The target is the chloroplastic ATP synthase epsilon chain from Pavlovaceae.

Target sequence: MILSVIIIAPDRTFWQTEAEEAILPTTTGQIGILTGHAPLLASLDIGVLRVKSNGKWFPLVVIEGFAEVSDNKLTVVVNAAEQGSSINFDEAKSDLEKIPQISDESKSPKEKLSAIKLVKKIRARALAAELSLAIK

Starting minibinder sequence: SDEEIEEIQRILRKILRRMAERYRDDPEVQEIVERIESMGELVGKVARPFGMEIKRVRKLLAKLFRAQVRRPGELRPYLDEFERRLEEQEARR

This is the structural model for those sequences.
Amino acid sequence: MILSVIIIAPDRTFWQTEAEEAILPTTTGQIGILTGHAPLLASLDIGVLRVKSNGKWFPLVVIEGFAEVSDNKLTVVVNAAEQGSSINFDEAKSDLEKIPQISDESKSPKEKLSAIKLVKKIRARALAAELSLAIK
Amino acid sequence: SDEEIEEIQRILRKILRRMAERYRDDPEVQEIVERIESMGELVGKVARPFGMEIKRVRKLLAKLFRAQVRRPGELRPYLDEFERRLEEQEARR
């Protein structure tokens, strides 16, 4: 049996494929989705979404959204997505060095929240790039 | 319709503004408000190009809001008000 996966952003269908498995970066932790999974609606954090298709894992960075599972169909709706394979690992790793400065510069509640999101994105991009290299 | 979606978003923003002000010194609630607000905007952006019926938009937003209410003694009344307002919109003809 196979899982039908569609990943949607506001401007387009980002990716549509058949998959053996997906791993979702939910706000409460990572959740693995296989065929036969019970119905689920989960909020997605900024993080790495992984899809196993044709025996290969494809990591993607996703920027907040939600996922719905029903009848072996996984629908992912996110503000933005980026393929891990398109990310330069050396640049993403270098960006990790900026995290302490970003966190220290936050002053208001809104600025603190923006900094937290940026840190999550920097970490997700580095992880997704690393995973893309390791999976090859 | 676009007008109905905009009204839903207006209702949601009004409720979230009151929640954020009541709990302005609570970072957990501020994060919850931001998350629901972001999801409301995302649903609005995808509803038209992907052909979502207004009934589905209401149900989805209520579910997404409900998923964020982890402190029901404090936050449930805001969800209940949102759900009531959505029912009122649906009942207009």

All structures and binding effects described here are predicted by computation, and none has been measured in the laboratory.

## Round 1

With L42K+V46T+P49A, predicted affinity falls sharply from that of the starting design, and no reliable binding pose emerges. L42, in the binder's second helix, normally rests against target P10, F66, V77, V78 and N79, while binder V46 shares P10 and V77. Placing a charge and a hydroxyl on this largely nonpolar patch probably costs more than changing binder P49, which only grazes it.

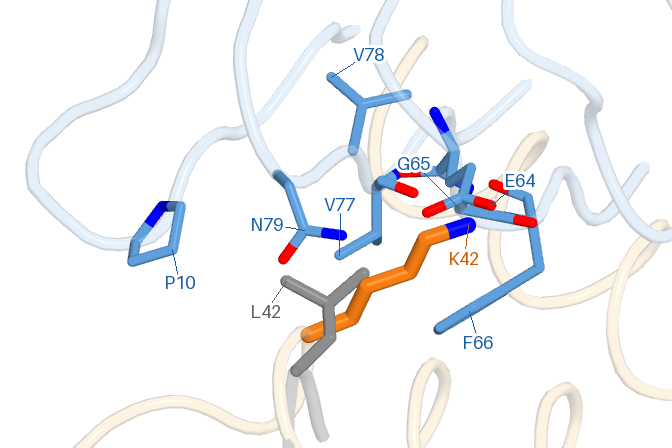
L42K overlaid on the earlier pose near target P10, F66 and V77, with the old side chain gray, the new one orange and target residues blue. Here and below, any dashes link polar atoms that lie close in one sampled model; some don't hold up in repeat predictions, and the text doesn't count them.

## Round 2

E34D+M39L+L60F gives a large predicted loss, leaving the complex without a dependable model. In the starting design, binder E34 forms a salt bridge with target K117, and binder M39 lies against target S43. Binder L60, in the third helix, covers target L41 and F66, where a rigid phenyl ring may be too bulky.

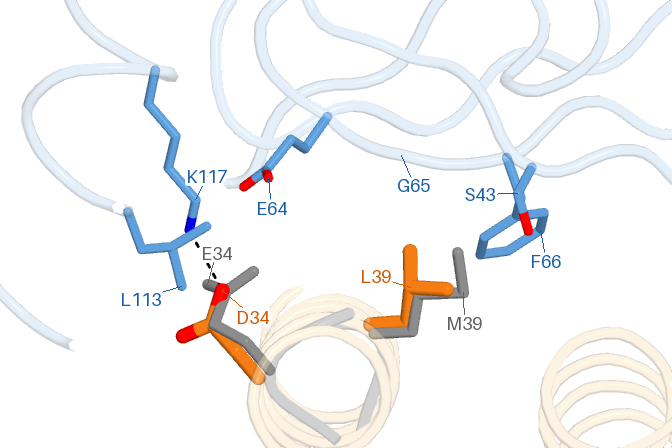
E34D and M39L, shown with target S43, E64, F66 and K117.

## Round 3

V43Q+F50L is expected to reduce affinity greatly, and the binder's placement becomes uncertain. Binder V43 contacts target F66, and the binder's loop residue F50 contacts target I8. A polar amide in place of valine and a smaller side chain in place of the ring could each weaken this hydrophobic packing.

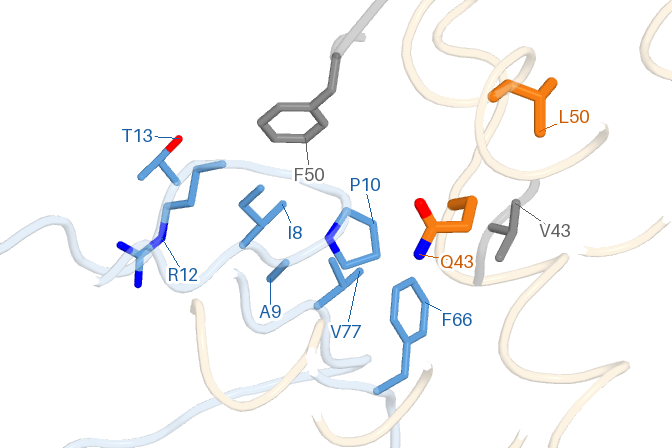
V43Q and F50L superimposed on the earlier pose, with target I8, P10 and F66.

## Round 4

Predicted affinity drops steeply with R35W+L42Y, again without a credible pose. Binder R35 originally leans on target T27, and binder L42 fits the patch around target P10 and V77. Either site may lack room for a large aromatic group. The starting design is still the current lead.

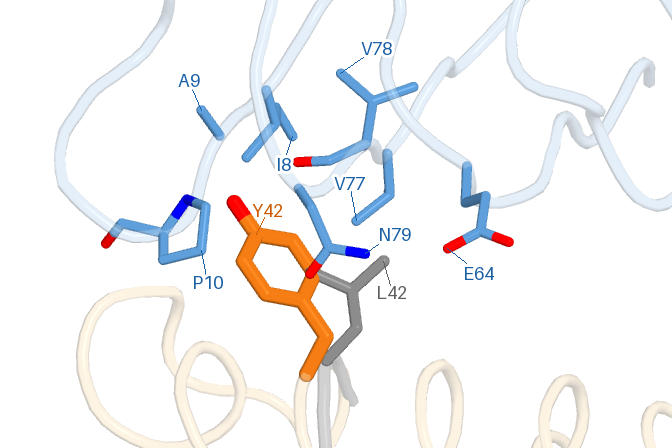
L42Y placed on the earlier pose beside target P10, V77 and N79.

## Round 5

E34D+E53S produces a predicted gain and becomes the current lead. Binder D34 keeps the glutamate's contacts, bridging to target K117 and touching L113 while staying near the like-charged E64. Binder position 53 has no persistent target contact before or after. Binder S38 gains hydrogen bonds to target E64 and N79, so the benefit may come from a small adjustment of the helix, although neither substitution is tested alone.

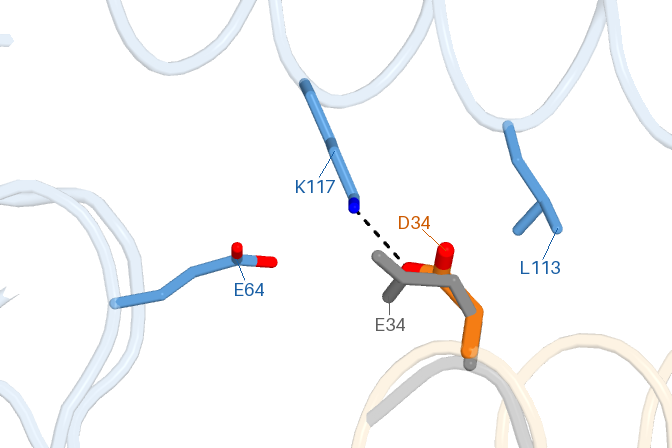
E34D with target E64, L113 and K117.

## Round 6

M39T+L64H is computed to be strongly unfavorable, and no trustworthy pose is found. In the current lead, binder L64 packs against target L41 and F66, a surface that probably suits leucine better than polar histidine. Threonine also shortens binder residue 39 and, being branched near the backbone, is less suited to a helix.

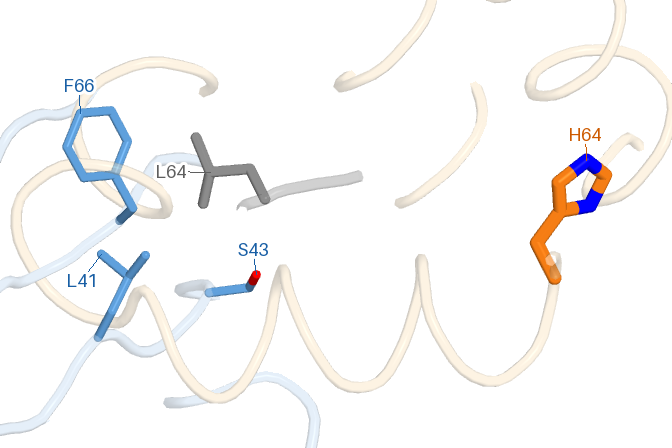
L64H overlaid on the earlier pose, with target L41, S43 and F66.

## Round 7

Predicted affinity rises with S1G+L60I+Q68L, and all three substitutions are carried forward. Binder I60 keeps target F66 but releases L41, and binder L68 replaces a hydrogen bond to target S43 with packing. Binder residue 1 stays clear of the target.

Elsewhere, binder M39 reaches target E64, and binder R35 gains a salt bridge with target D45 while approaching the positive K120. The improvement may reflect this wider rearrangement more than any single side chain.

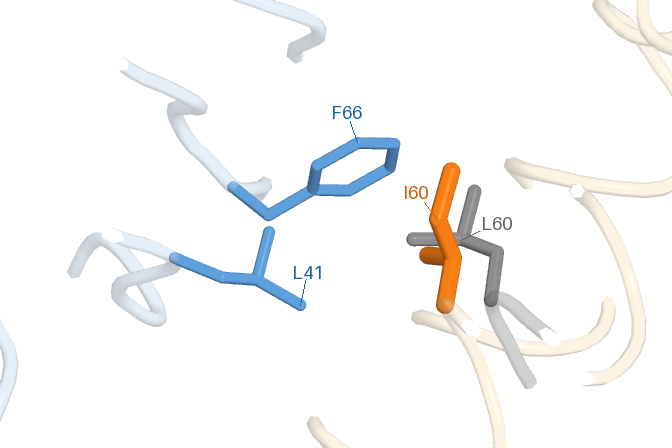
L60I with target L41 and F66.

## Round 8

Q30N+L42I+L64V brings a large predicted loss. Binder I42 retains only target V78 and N79, giving up P10, F66 and V77. Binder V64 no longer reaches target L41, S43 or F66, and binder M39, V43 and L68 also lose contacts. Binder residue 30 remains peripheral. Both replacements for leucine are nonpolar, which suggests that shape and reach matter as well as hydrophobicity.

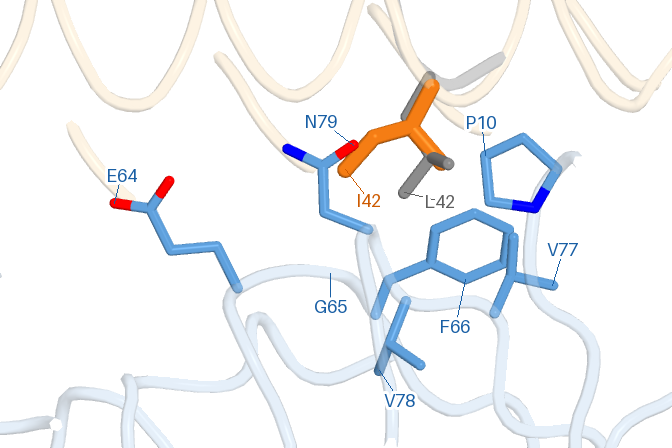
L42I with target P10, F66, V77, V78 and N79.

## Round 9

With E31Q+L68F, predicted affinity decreases markedly. Binder Q31 loses the glutamate's contact with target L113, while binder F68 touches target S43 just as leucine does. Binder R35 moves away from target T27 and K120. Removing a negative charge near the target's lysine-rich helix may contribute, but these modest contact changes do not fully explain the size of the loss.

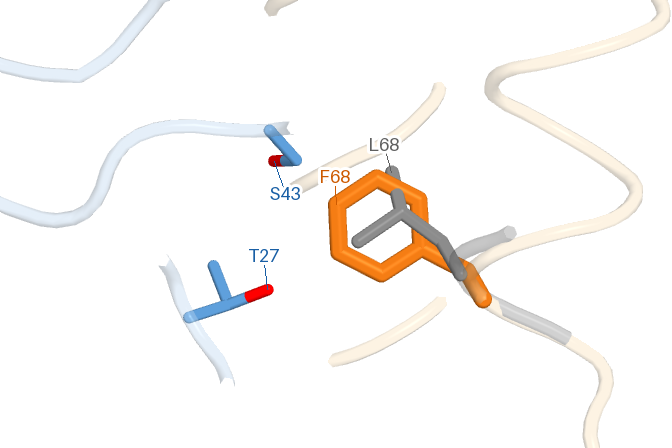
L68F with target T27 and S43.

## Round 10

L42F+K45R+L64E is expected to reduce affinity severely, and the binding mode is left unresolved. Binder L42 and K45 both contact target P10 in the current lead, and both become larger. Glutamate at binder position 64 would also put a charge against target L41 and F66, where shedding its water is likely to be costly.

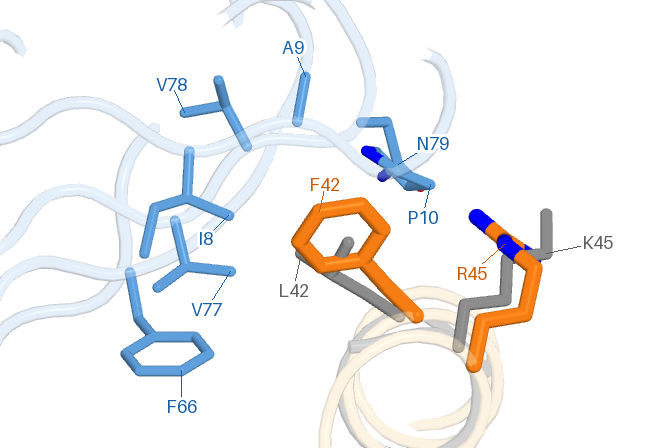
L42F and K45R superimposed on the earlier pose near target P10, F66 and V77.

## Round 11

A large predicted loss follows R35Y+L42F+F50Y, with no convincing pose. Tyrosine cannot reproduce the salt bridge from binder R35 to target D45, and binder F50 gains a hydroxyl near target I8. Every variant so far with a ring at binder position 42 has lost its pose, consistent with limited space there, though other substitutions always accompany it.

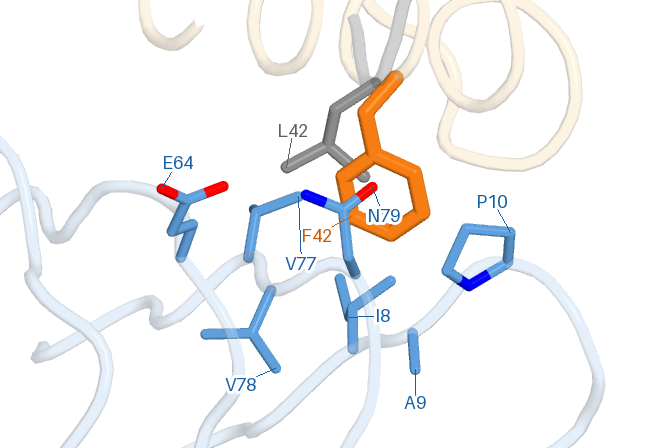
L42F placed on the earlier pose, with target P10, V77 and N79.

## Round 12

Predicted affinity falls substantially with E31D+R35L+F50W. Binder W50 extends its packing from target I8 to R12 and T13 and hydrogen-bonds to the A9 backbone. However, binder D31 loses target L113, and binder L35 forfeits the salt bridge to target D45 and only brushes T27. Binder S38 and L64 lose target N79 and S43, respectively. These losses appear to outweigh any benefit from the larger ring.

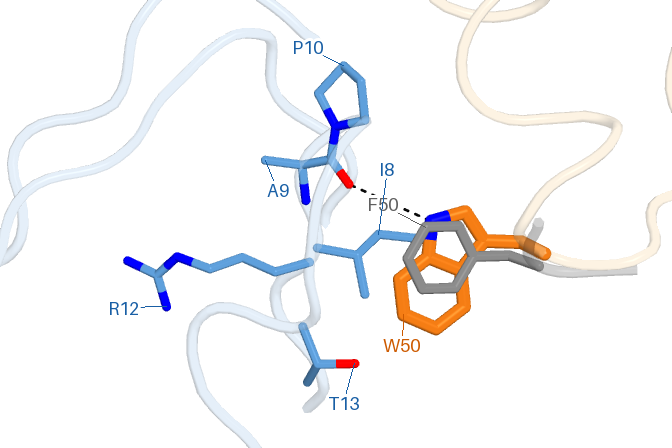
F50W with target I8, A9, R12 and T13.

## Round 13

Q30I+M39L is computed to be favorable, and this variant becomes the current lead. Binder L39 trades target E64 for F66 while keeping G65, a plausibly better match for a nonpolar side chain. Binder I30, like the glutamine, only skims target P109 and L113. The gain comes even though binder L42 loses target F66 and binder L68 loosens from target S43.

Both E34D and M39L are now in the current lead, pointing to L60F as the likely problem in round 2, although the backgrounds differ.

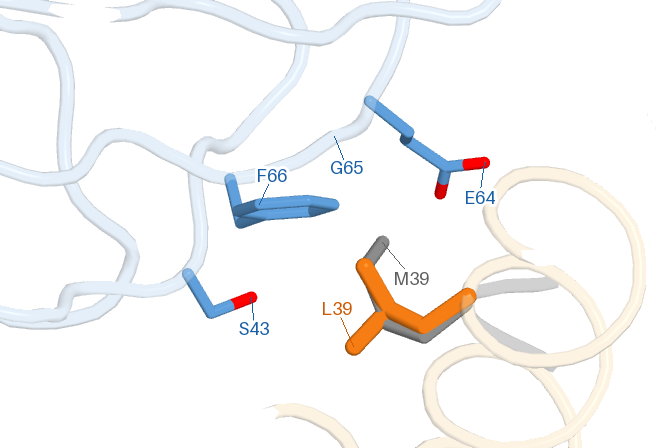
M39L with target S43, E64, G65 and F66.

## Round 14

For L64Y+L68R, predicted affinity decreases sharply. Binder Y64 keeps target S43 but loses L41 and F66, and binder R68 makes only a glancing contact with target T27. Binder R35, L39 and V43 lose packing on target T27, G65 and F66, respectively. The larger side chains may be displacing the binder from the hydrophobic surface.

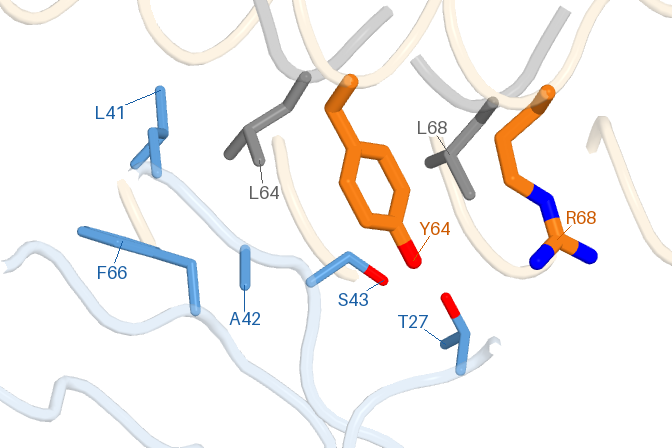
L64Y and L68R with target T27, L41, S43 and F66.

## Round 15

F50Y+K63R leaves predicted affinity essentially unchanged and is not carried forward. Binder Y50 keeps target I8 and exchanges packing on R12 for hydrogen bonds to the R12 and T13 backbone. Binder R63 lies on target L41 as lysine does. The new bonds may merely replace those made with water. This tolerance suggests that F50Y is not the main cause of the loss in round 11.

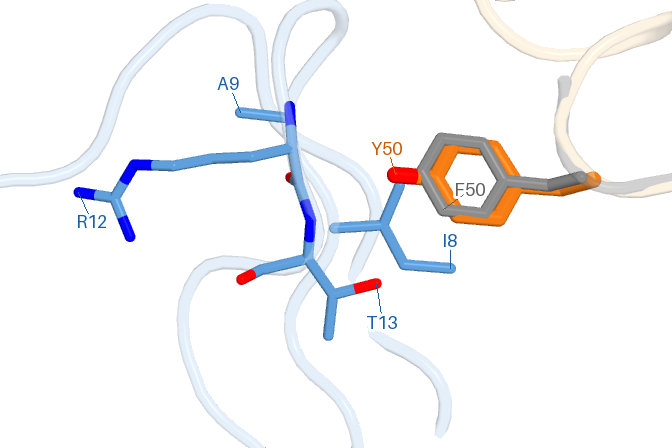
F50Y with target I8, A9, R12 and T13.

## Round 16

With P27E+P49R+F50Y, there is no clear predicted gain or loss, so the current lead stands. Binder positions 27 and 49 previously lack stable contacts, but E27 now pairs with target K112 and R49 bonds to the backbone of target D11. Binder Y50 hydrogen-bonds to the target backbone at A9, R12 and T13. Such peripheral polar interactions may only offset their cost in desolvation and lost flexibility.

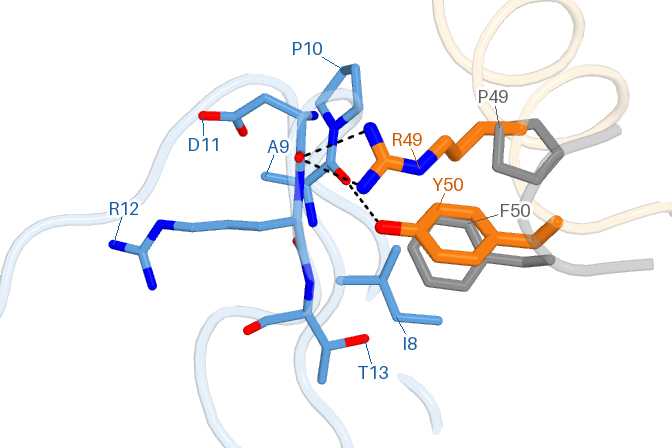
P49R and F50Y with target I8, A9, D11, R12 and T13.

## Round 17

L42Y+K63R+L68F is computed to be highly unfavorable and yields no reliable complex. Binder L42 otherwise nestles against target P10, V77, V78 and N79, whereas binder L68 is now marginal to the interface. K63R is tolerated in round 15, so suspicion falls on the two aromatic substitutions, each seen in an earlier large loss.

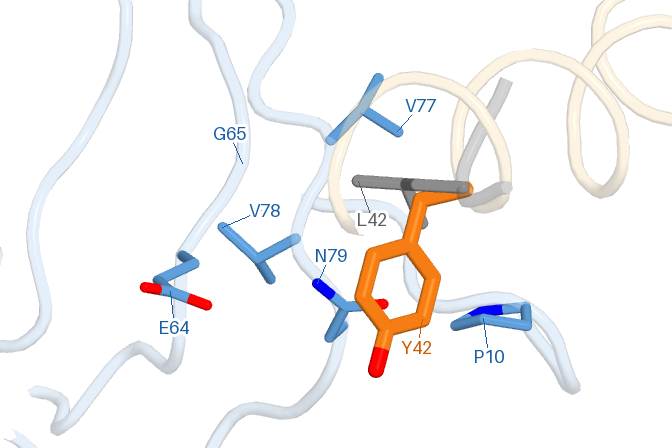
L42Y overlaid on the earlier pose, with target P10, V77, V78 and N79.

## Round 18

V43W+R56K+L64V causes a steep predicted loss, with the pose again undetermined. Binder V43 and L64 both contact target F66, so tryptophan may crowd that ring while valine falls short of it, as in round 8. Lysine keeps the charge of binder R56 but may alter its salt bridge with target E68.

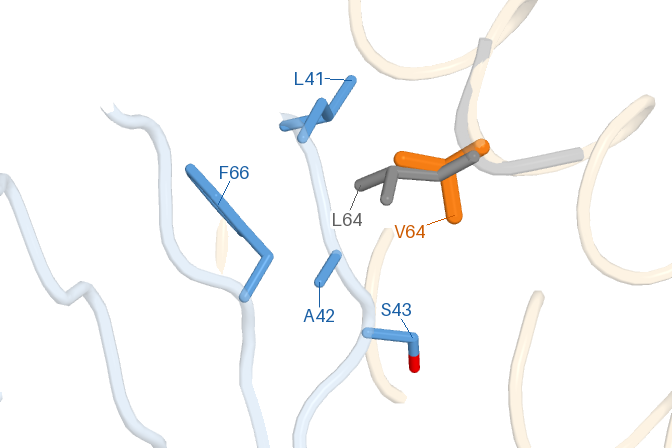
L64V superimposed on the earlier pose, with target L41, S43 and F66.

## What the predictions favor

The best design is that of round 13, carrying S1G+Q30I+E34D+M39L+E53S+L60I+Q68L. Its interface is modelled with confidence, and its predicted affinity is far above that of the starting design.

Final sequence: GDEEIEEIQRILRKILRRMAERYRDDPEVIEIVDRIESLGELVGKVARPFGMSIKRVRKILAKLFRALVRRPGELRPYLDEFERRLEEQEARR

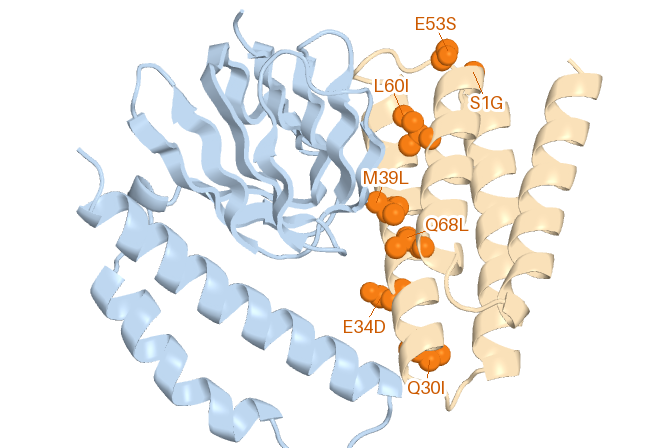
The final complex, with the target pale blue, the binder pale orange and side chains that differ from the start as orange spheres.

The predictions favor a close-fitting aliphatic core, with binder L39, V43, I60 and L64 around target F66, and binder L42 and V46 on the patch containing target V77. Leucine appears especially important at binder positions 42 and 64, where every replacement accompanies a large predicted loss, though always alongside other substitutions.

Around this core, the models favor binder E31 against target L113, binder S38 bonded to target N79, and salt bridges from binder D34, R35 and R56 to target K117, D45 and E68, respectively. Phenylalanine or tyrosine suits binder position 50, and lysine or arginine suits position 63.

The changes to avoid, on these predictions, are charged, polar or aromatic replacements in the core, and shortening or rebranching binder L42 and L64. Extra polar contacts at the rim bring no clear predicted benefit.